Designing a minibinder against a response regulator receiver domain

A methionine near the start of a helix marked this site, with acidic residues close by and a hydrophobic stretch beyond it. The target was a response regulator receiver domain protein from Bacteriovoracales, and the binder was a pair of helices, 75 residues in all.

Target sequence: MNILVVDDEKMITDALQLILKNSNNKDKITVSTNGEDAFRRMKETTYDIVVIDINMPEINGLTLVKKIRNEINYTPEILMISGNFTPENVQIASDFNIQYTLAKPFNAQKFLEKIETVKKHLSKVKRAS

Starting binder: QRELEEIEEKLENYQKNREDFRKQFEKFKEAYENGEFDEELARRFLAFASNFLENRFEYRELERKYRRLKEEEEQ

The predicted pose of the binder on its target:
Amino acid sequence: MNILVVDDEKMITDALQLILKNSNNKDKITVSTNGEDAFRRMKETTYDIVVIDINMPEINGLTLVKKIRNEINYTPEILMISGNFTPENVQIASDFNIQYTLAKPFNAQKFLEKIETVKKHLSKVKRAS
Amino acid sequence: QRELEEIEEKLENYQKNREDFRKQFEKFKEAYENGEFDEELARRFLAFASNFLENRFEYRELERKYRRLKEEEEQ
């Protein structure tokens, strides 16, 4: 699968990238530390899964989610990461059909469990289609 | 005042640990890129990564608390 990881902290994106590569070395894992770069990459390459930290200080991650759903011509599964799931964040996730969330704090195992859940869903949808 | 000083000391310790985490992460990354990740090294990496993530989230929470307290002191 082709996975894009978006978080403004490079040490986190690098760590998540290696966690994912170690879990399945056939997956292609791309990282981005800002929403503008992430959006550009999504226009250039099709991603199955996009992991987005919505608490990025320089770019509102919720703005990025809206932009993806409005302007990207395919529909990746989005895993939305937040330290604070407010009613507003929950409403936006519902509005933009985001089914997968992960609350901070989390460890490597919790992250992998959530990614595997998304992958299993994608396998079922692909077969049914 | 004393609470702020205690938090500052903890934040300093997290900053020292950050460079150590970076150095160790680079060793894992290099080993992975060189095809040297056997089951034992992968297990060690996942334990390291979990500890790193926990440390980073604890730091960010403490930093947020520190900024709030500094703002209250300045008002």
């Amino acid at each position: 699968m082709n996975i894009l990881v978006v978080d403004d902290e490079k040490m986190i994106t690098d760590a998540l990238q290696l966690i994912l590569k170690n879990s399945n070395n056939k997956d292609k894992i791309t990282v981005s530390t800002n929403g503008e770069d992430a959006f550009r990459r999504m226009k250039e390459t099709t991603y199955d899964i996009v992991v987005i930290d919505i608490n990025m200080p320089e770019i509102n991650g919720l703005t990025l989610v809206k932009k993806i759903r409005n302007e990207i011509n395919y529909t990746p599964e989005i895993l939305m990461i937040s330290g604070n799931f407010t009613p507003e964040n929950v409403q936006i996730a519902s509005d933009f059909n985001i089914q997968y969330t992960l609350a901070k704090p989390f460890n490597a195992q919790k992250f992998l469990e959530k990614i595997e859940t998304v992958k299993k869903h994608l396998s079922k949808v692909k077969r049914a289609s | 005042q004393r609470e702020l000083e205690e938090i500052e000391e903890k934040l300093e310790n997290y900053q020292k640990n950050r460079e150590d985490f970076r150095k160790q992460f680079e060793k894992f990354k290099e080993a992975y890129e060189n095809g040297e990740f056997d089951e034992e090294l992968a297990r060690r990496f996942l334990a390291f990564a979990s500890n790193f993530l926990e440390n980073r989230f604890e730091y960010r929470e403490l930093e947020r608390k520190y900024r709030r307290l500094k703002e209250e002191e300045e008002q």

All structures and binding outcomes here were predictions from modelled interfaces, and none was measured. Each candidate carried swaps in the parent, the best binder so far.

The first candidate was Phe25Leu/Arg56Gln. Phe25, in the binder's first helix, lay against target Asp14, Ala15 and Leu18, while Arg56, in the second, formed a salt bridge with target Glu9. With these swaps made, recognition was predicted to improve, and this became the parent. Leu25 met target Met11 and Ala15, and Gln56 met target Ile12. A closer hydrophobic fit may have helped, though neither swap was tested alone.

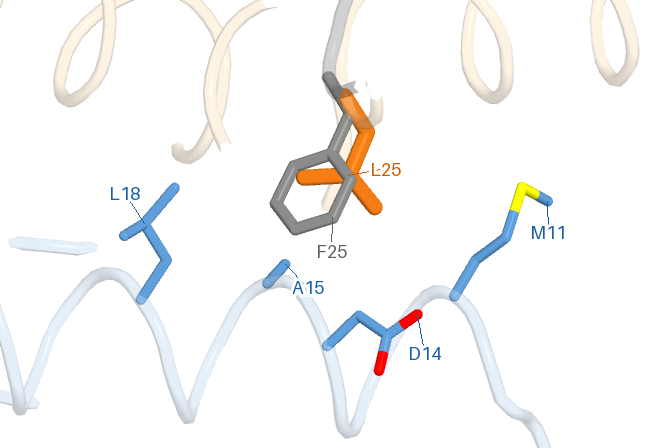
Phe25Leu beside target Met11, Asp14, Ala15 and Leu18, with the old side chain gray, the new one orange and target residues blue. Throughout, dashed lines are the polar contacts of just the one model drawn; a bond that most other predictions lack is treated as absent in the text.

Arg18Lys/Glu26Leu/Ala49Ile changed an arginine touching target Glu9 and Met11, a glutamate near target Asp14, and an alanine against target Ile19. This variant probably bound far worse, according to the prediction. Lys18 kept the arginine's contacts, Leu26 made no steady contact, and Ile49 added target Ala15. Binder Phe52 and Phe57 lost some packing, so bulk at position 49 may have displaced the second helix.

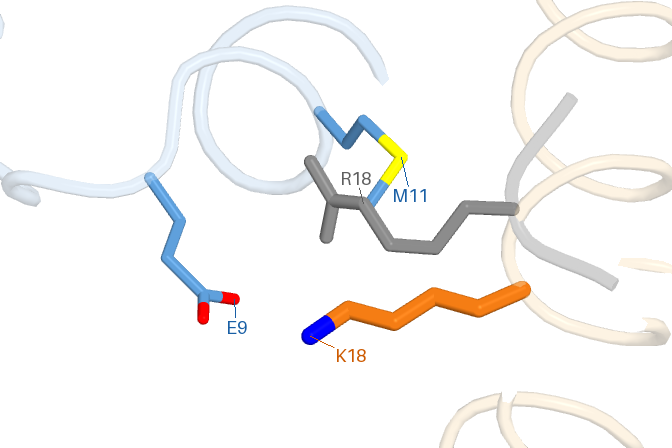
Arg18Lys beside target Glu9 and Met11.

Leu25Tyr/Ala42Ile/Glu54Gln replaced the leucine on target Met11 and Ala15, an alanine grazing target Asn22, and a glutamate grazing target Phe106 and Asn107. The binder was expected to bind much less tightly. No reliable complex emerged, so crowding by tyrosine was only a possible cause.

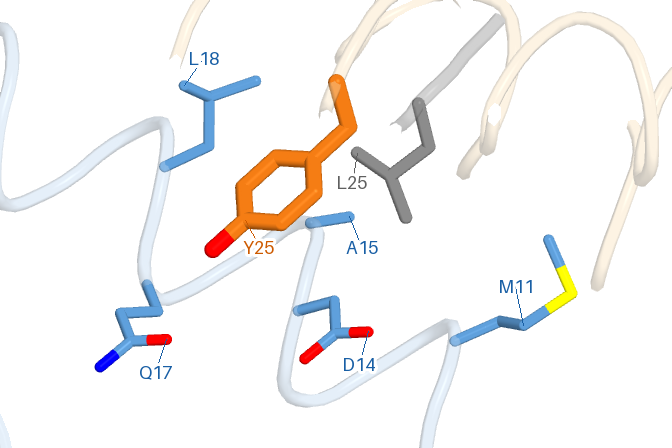
Leu25Tyr among target Met11, Asp14, Ala15, Gln17 and Leu18.

Phe45Glu/Leu53Gln/Phe57Trp altered the second helix, where Phe45 covered target Leu18 and Ile19, Leu53 met target Leu16 and Phe106, and Phe57 lay along the target's Lys104 to Phe106 loop. Predicted recognition deteriorated sharply, and the binder could not be placed with confidence. Burying polar groups against hydrophobic residues was a likely cost.

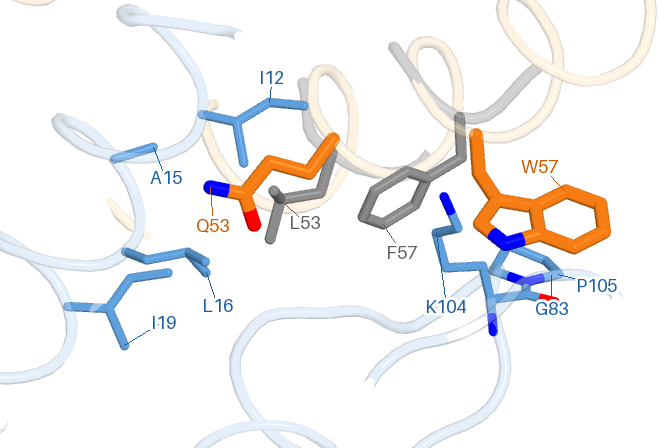
Leu53Gln and Phe57Trp laid onto the parent's pose, near target Ile12, Leu16, Lys104 and Pro105.

Phe45Tyr/Phe52Glu/Gln56His changed the ring on target Leu18 and Ile19, another on target Met11, Ile12 and Ala15, and the glutamine on Ile12. The variant was predicted to bind far worse. Its position was unresolved, but a carboxylate at 52 plausibly suited neither the hydrophobic patch nor the nearby acids.

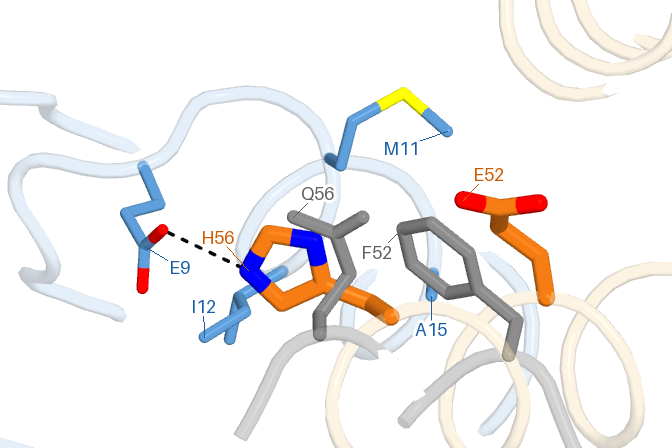
Gln56His and Phe52Glu near target Glu9, Met11, Ile12 and Ala15.

Arg18Ile/Leu25Ala/Lys29Tyr replaced the first helix's salt-bridge partners for target Glu9 and Asp14, along with the leucine on target Met11 and Ala15. Much looser binding was expected. There was no dependable pose to inspect, though losing charge pairs and packing together could have been responsible.

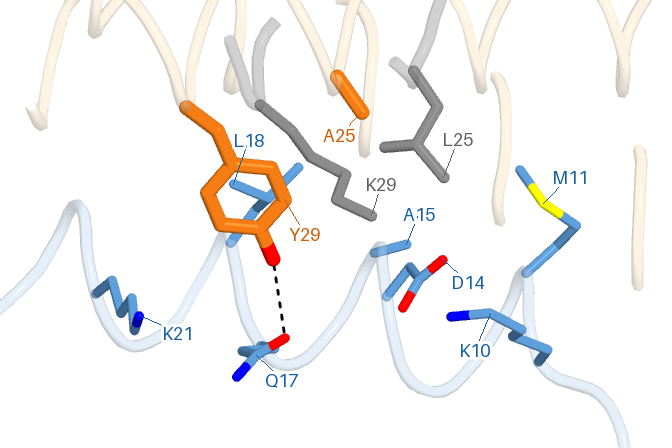
Lys29Tyr and Leu25Ala near target Lys10, Met11, Asp14, Ala15 and Leu18.

In Arg18Ile/Arg60Leu/Glu61Met, the old Arg18 had paired with target Glu9, and Arg60 with target Asp7, Asp8 and Asp53 while sitting near target Lys104. Glu61 had no steady partner. Recognition was predicted to continue about unaltered, and the parent stayed. Ile18 retained target Met11, Leu60 rested against target Glu9, and Met61 stayed free. Relief from repulsion by Lys104 may have offset the lost salt bridges.

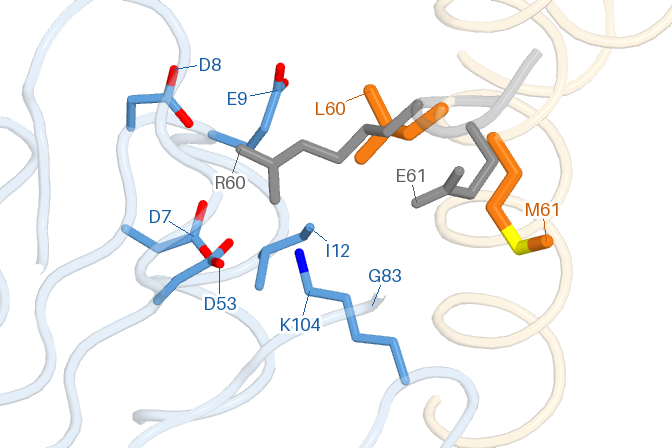
Arg60Leu and Glu61Met with target Asp7, Asp8, Glu9, Asp53 and Lys104.

Leu25Val/Phe45Ile/Leu46Glu changed residues lying on target Met11 and Ala15, on Leu18 and Ile19, and on Ile19, respectively. By prediction, this variant probably bound far worse. Val25 shifted to target Asp14 and Leu18, Ile45 met target Leu18 and Asn22, and Glu46 only brushed the surface. Weaker coverage of target Ile19 was a plausible cause.

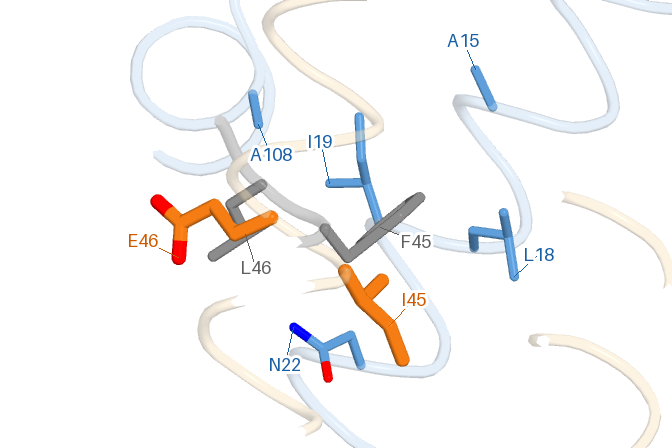
Phe45Ile and Leu46Glu near target Leu18, Ile19, Asn22 and Ala108.

Leu25Ala/Glu54Asp/Glu61His trimmed the leucine on target Met11 and Ala15 and replaced two glutamates with little or no contact. The binder was expected to hold much less tightly, and no trustworthy pose was found. Since the other positions were peripheral, losing leucine's packing seemed the likeliest reason.

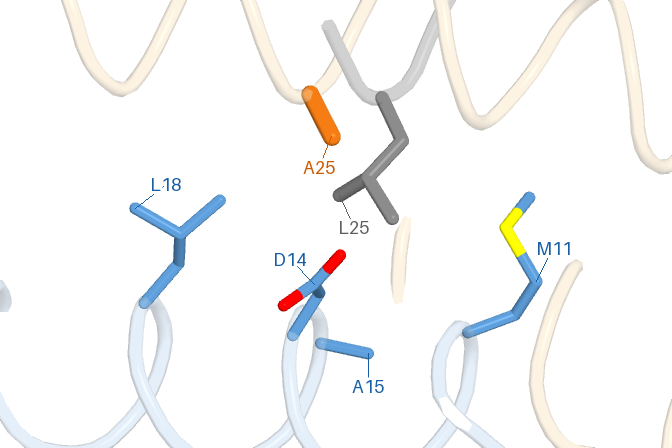
Leu25Ala facing target Met11, Asp14, Ala15 and Leu18.

Arg18Lys/Leu25Ala/Phe28Leu changed two neighbors of target Met11 and a ring that skimmed target Leu18. With these swaps, computed recognition deteriorated greatly. The binder's placement was again uncertain, and alanine may again have been too short to fill the space.

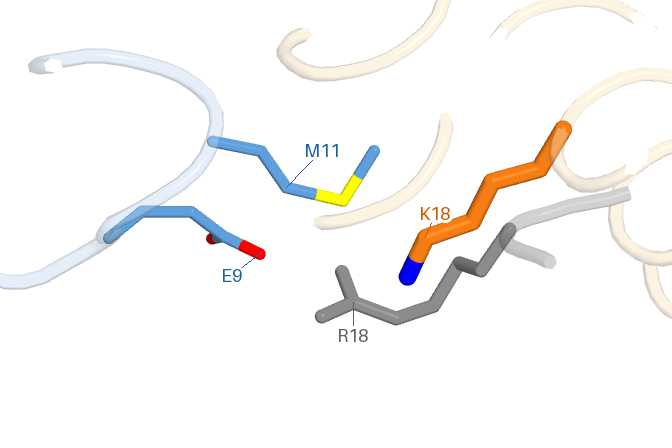
Arg18Lys with target Glu9 and Met11.

Arg22Lys/Tyr32Trp/Phe52Ile followed. Arg22 had touched target Met11, and Phe52 target Met11, Ile12 and Ala15. Tyr32 had rested on target Leu18 and Lys21, hydrogen bonding to the latter's backbone. The variant was predicted to bind better and became the parent. Lys22 and Ile52 both kept Met11, Trp32 lost the hydrogen bond but reached target Asn25, and binder Leu53 gained Ile12. The broader ring or the repacking around position 52 may have helped.

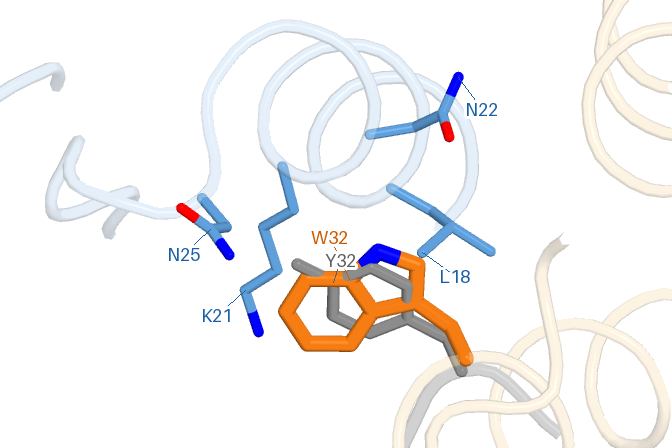
Tyr32Trp against target Leu18, Lys21, Asn22 and Asn25.

Arg2Pro/Phe57Tyr/Arg60Glu changed a residue outside the interface, the ring on target Lys104 and Pro105, and an arginine that now bridged target Asp8 and Asp53 beside Lys104. The binder was expected to bind more tightly, and all three swaps were carried forward. Tyr57 kept the ring's contacts, while Glu60 formed a salt bridge with Lys104 despite lying near Asp53. Turning repulsion from that lysine into attraction was a plausible contribution.

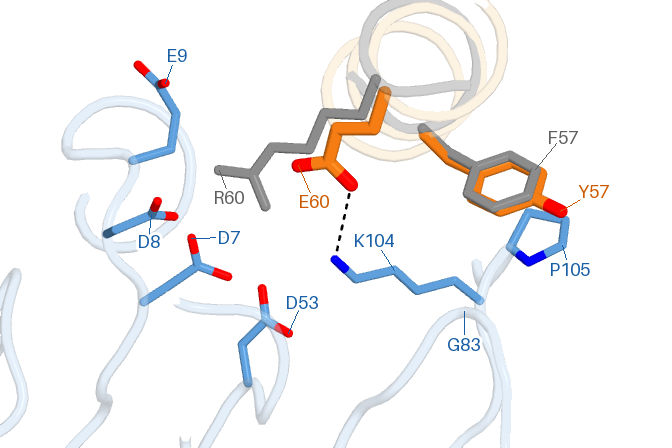
Arg60Glu and Phe57Tyr near target Asp8, Asp53, Lys104 and Pro105.

Arg18Lys/Phe37Lys replaced the partner of target Glu9 and a ring in the binder's loop that rested on target Asn22. Recognition was predicted to deteriorate greatly. Lys18 kept the salt bridge, but Lys37 found no steady contact, and binder Leu25 left target Met11. Lost loop packing may have mattered, although every candidate carrying Lys18 had fared badly, so that swap could not be cleared.

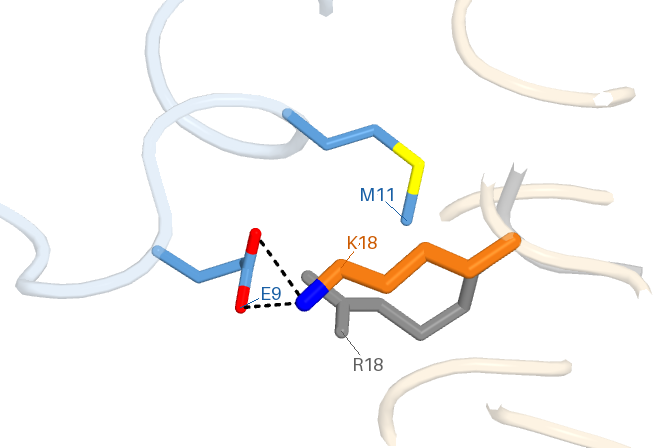
Arg18Lys next to target Glu9 and Met11.

Arg18Ala/Lys29Ile/Ser50Asn changed the partners of target Glu9 and Asp14, plus a serine that touched target Asn107 and hydrogen bonded to the backbone of target Ala108. The variant probably bound worse, as modelled. Asn50 preserved the serine's contacts, Ala18 only grazed target Met11, and Ile29 touched Asp14 without balancing its charge. The missing salt bridges were a possible explanation.

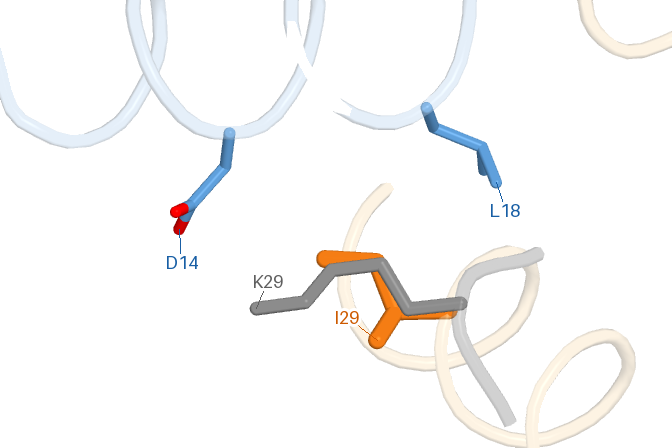
Lys29Ile beside target Asp14 and Leu18.

Lys29Leu/Gln56Arg/Tyr57Glu replaced the lysine paired with target Asp14, the glutamine on target Ile12, and the ring on target Lys104 and Pro105. Much weaker binding was expected. Leu29 moved to target Leu18, Glu57 lost Pro105, and Arg56 bridged target Asp7, Asp8, Glu9 and Asp53 while approaching Lys104. These new salt bridges apparently did not repay the losses elsewhere.

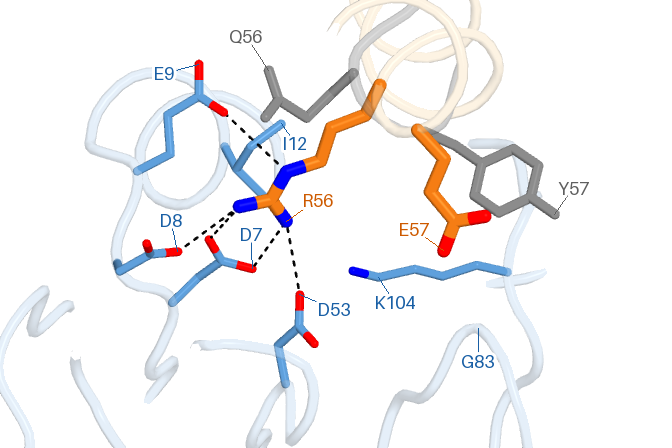
Gln56Arg and Tyr57Glu near target Asp7, Asp8, Glu9, Asp53 and Lys104.

Glu33Asp/Glu63Gln/Tyr66Arg changed helical positions with no steady target contact. Predicted recognition continued essentially unaltered, and the parent was kept. The new side chains also stayed clear of the target, which probably explained the tolerance.

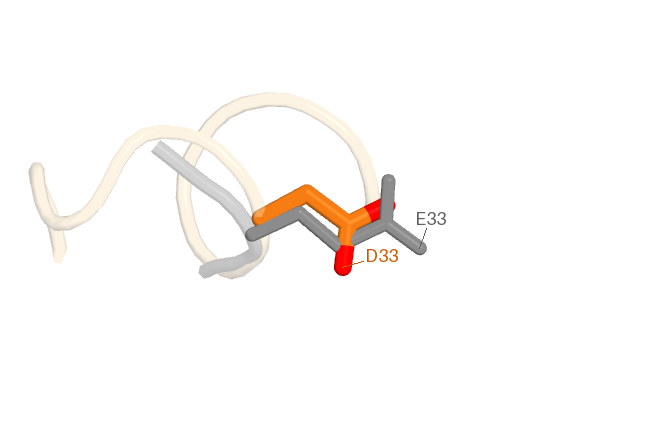
Glu33Asp, with no target residue close enough to be drawn.

The best design overall therefore combined Phe25Leu/Arg56Gln, Arg22Lys/Tyr32Trp/Phe52Ile and Arg2Pro/Phe57Tyr/Arg60Glu. It was predicted to bind far better than the starting binder, with a confidently modelled interface.

Final binder: QPELEEIEEKLENYQKNREDFKKQLEKFKEAWENGEFDEELARRFLAFASNILENQYEYEELERKYRRLKEEEEQ

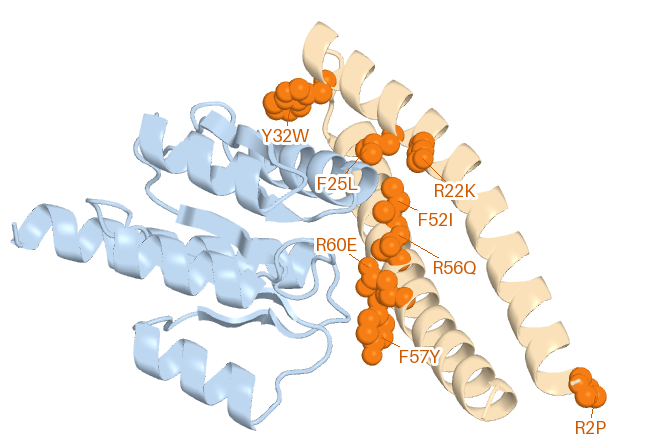
The final complex, with the target pale blue, the binder pale orange and side chains that differ from the start as orange spheres.

The predictions favored hydrophobic cover along the target helix from Met11 to Asn22. The binder supplied it with leucine at 25, aromatic rings at 32, 37 and 45, aliphatic side chains at 46, 52 and 53, and a small alanine at 49. Around that core, the favored design placed Gln56 on target Ile12 and a ring at 57 on target Lys104 and Pro105. It also paired Arg18, Lys29 and Glu60 with target Glu9, Asp14 and Lys104, respectively.

Because swaps always came in groups, each preference remained an inference. The predictions disfavored candidates that replaced Leu25 with alanine, valine or tyrosine, put charges at 37, 45, 46, 52 or 57, or gave up Lys29. Extra salt bridges to the target's acidic cluster appeared to be no substitute for keeping the hydrophobic surface covered.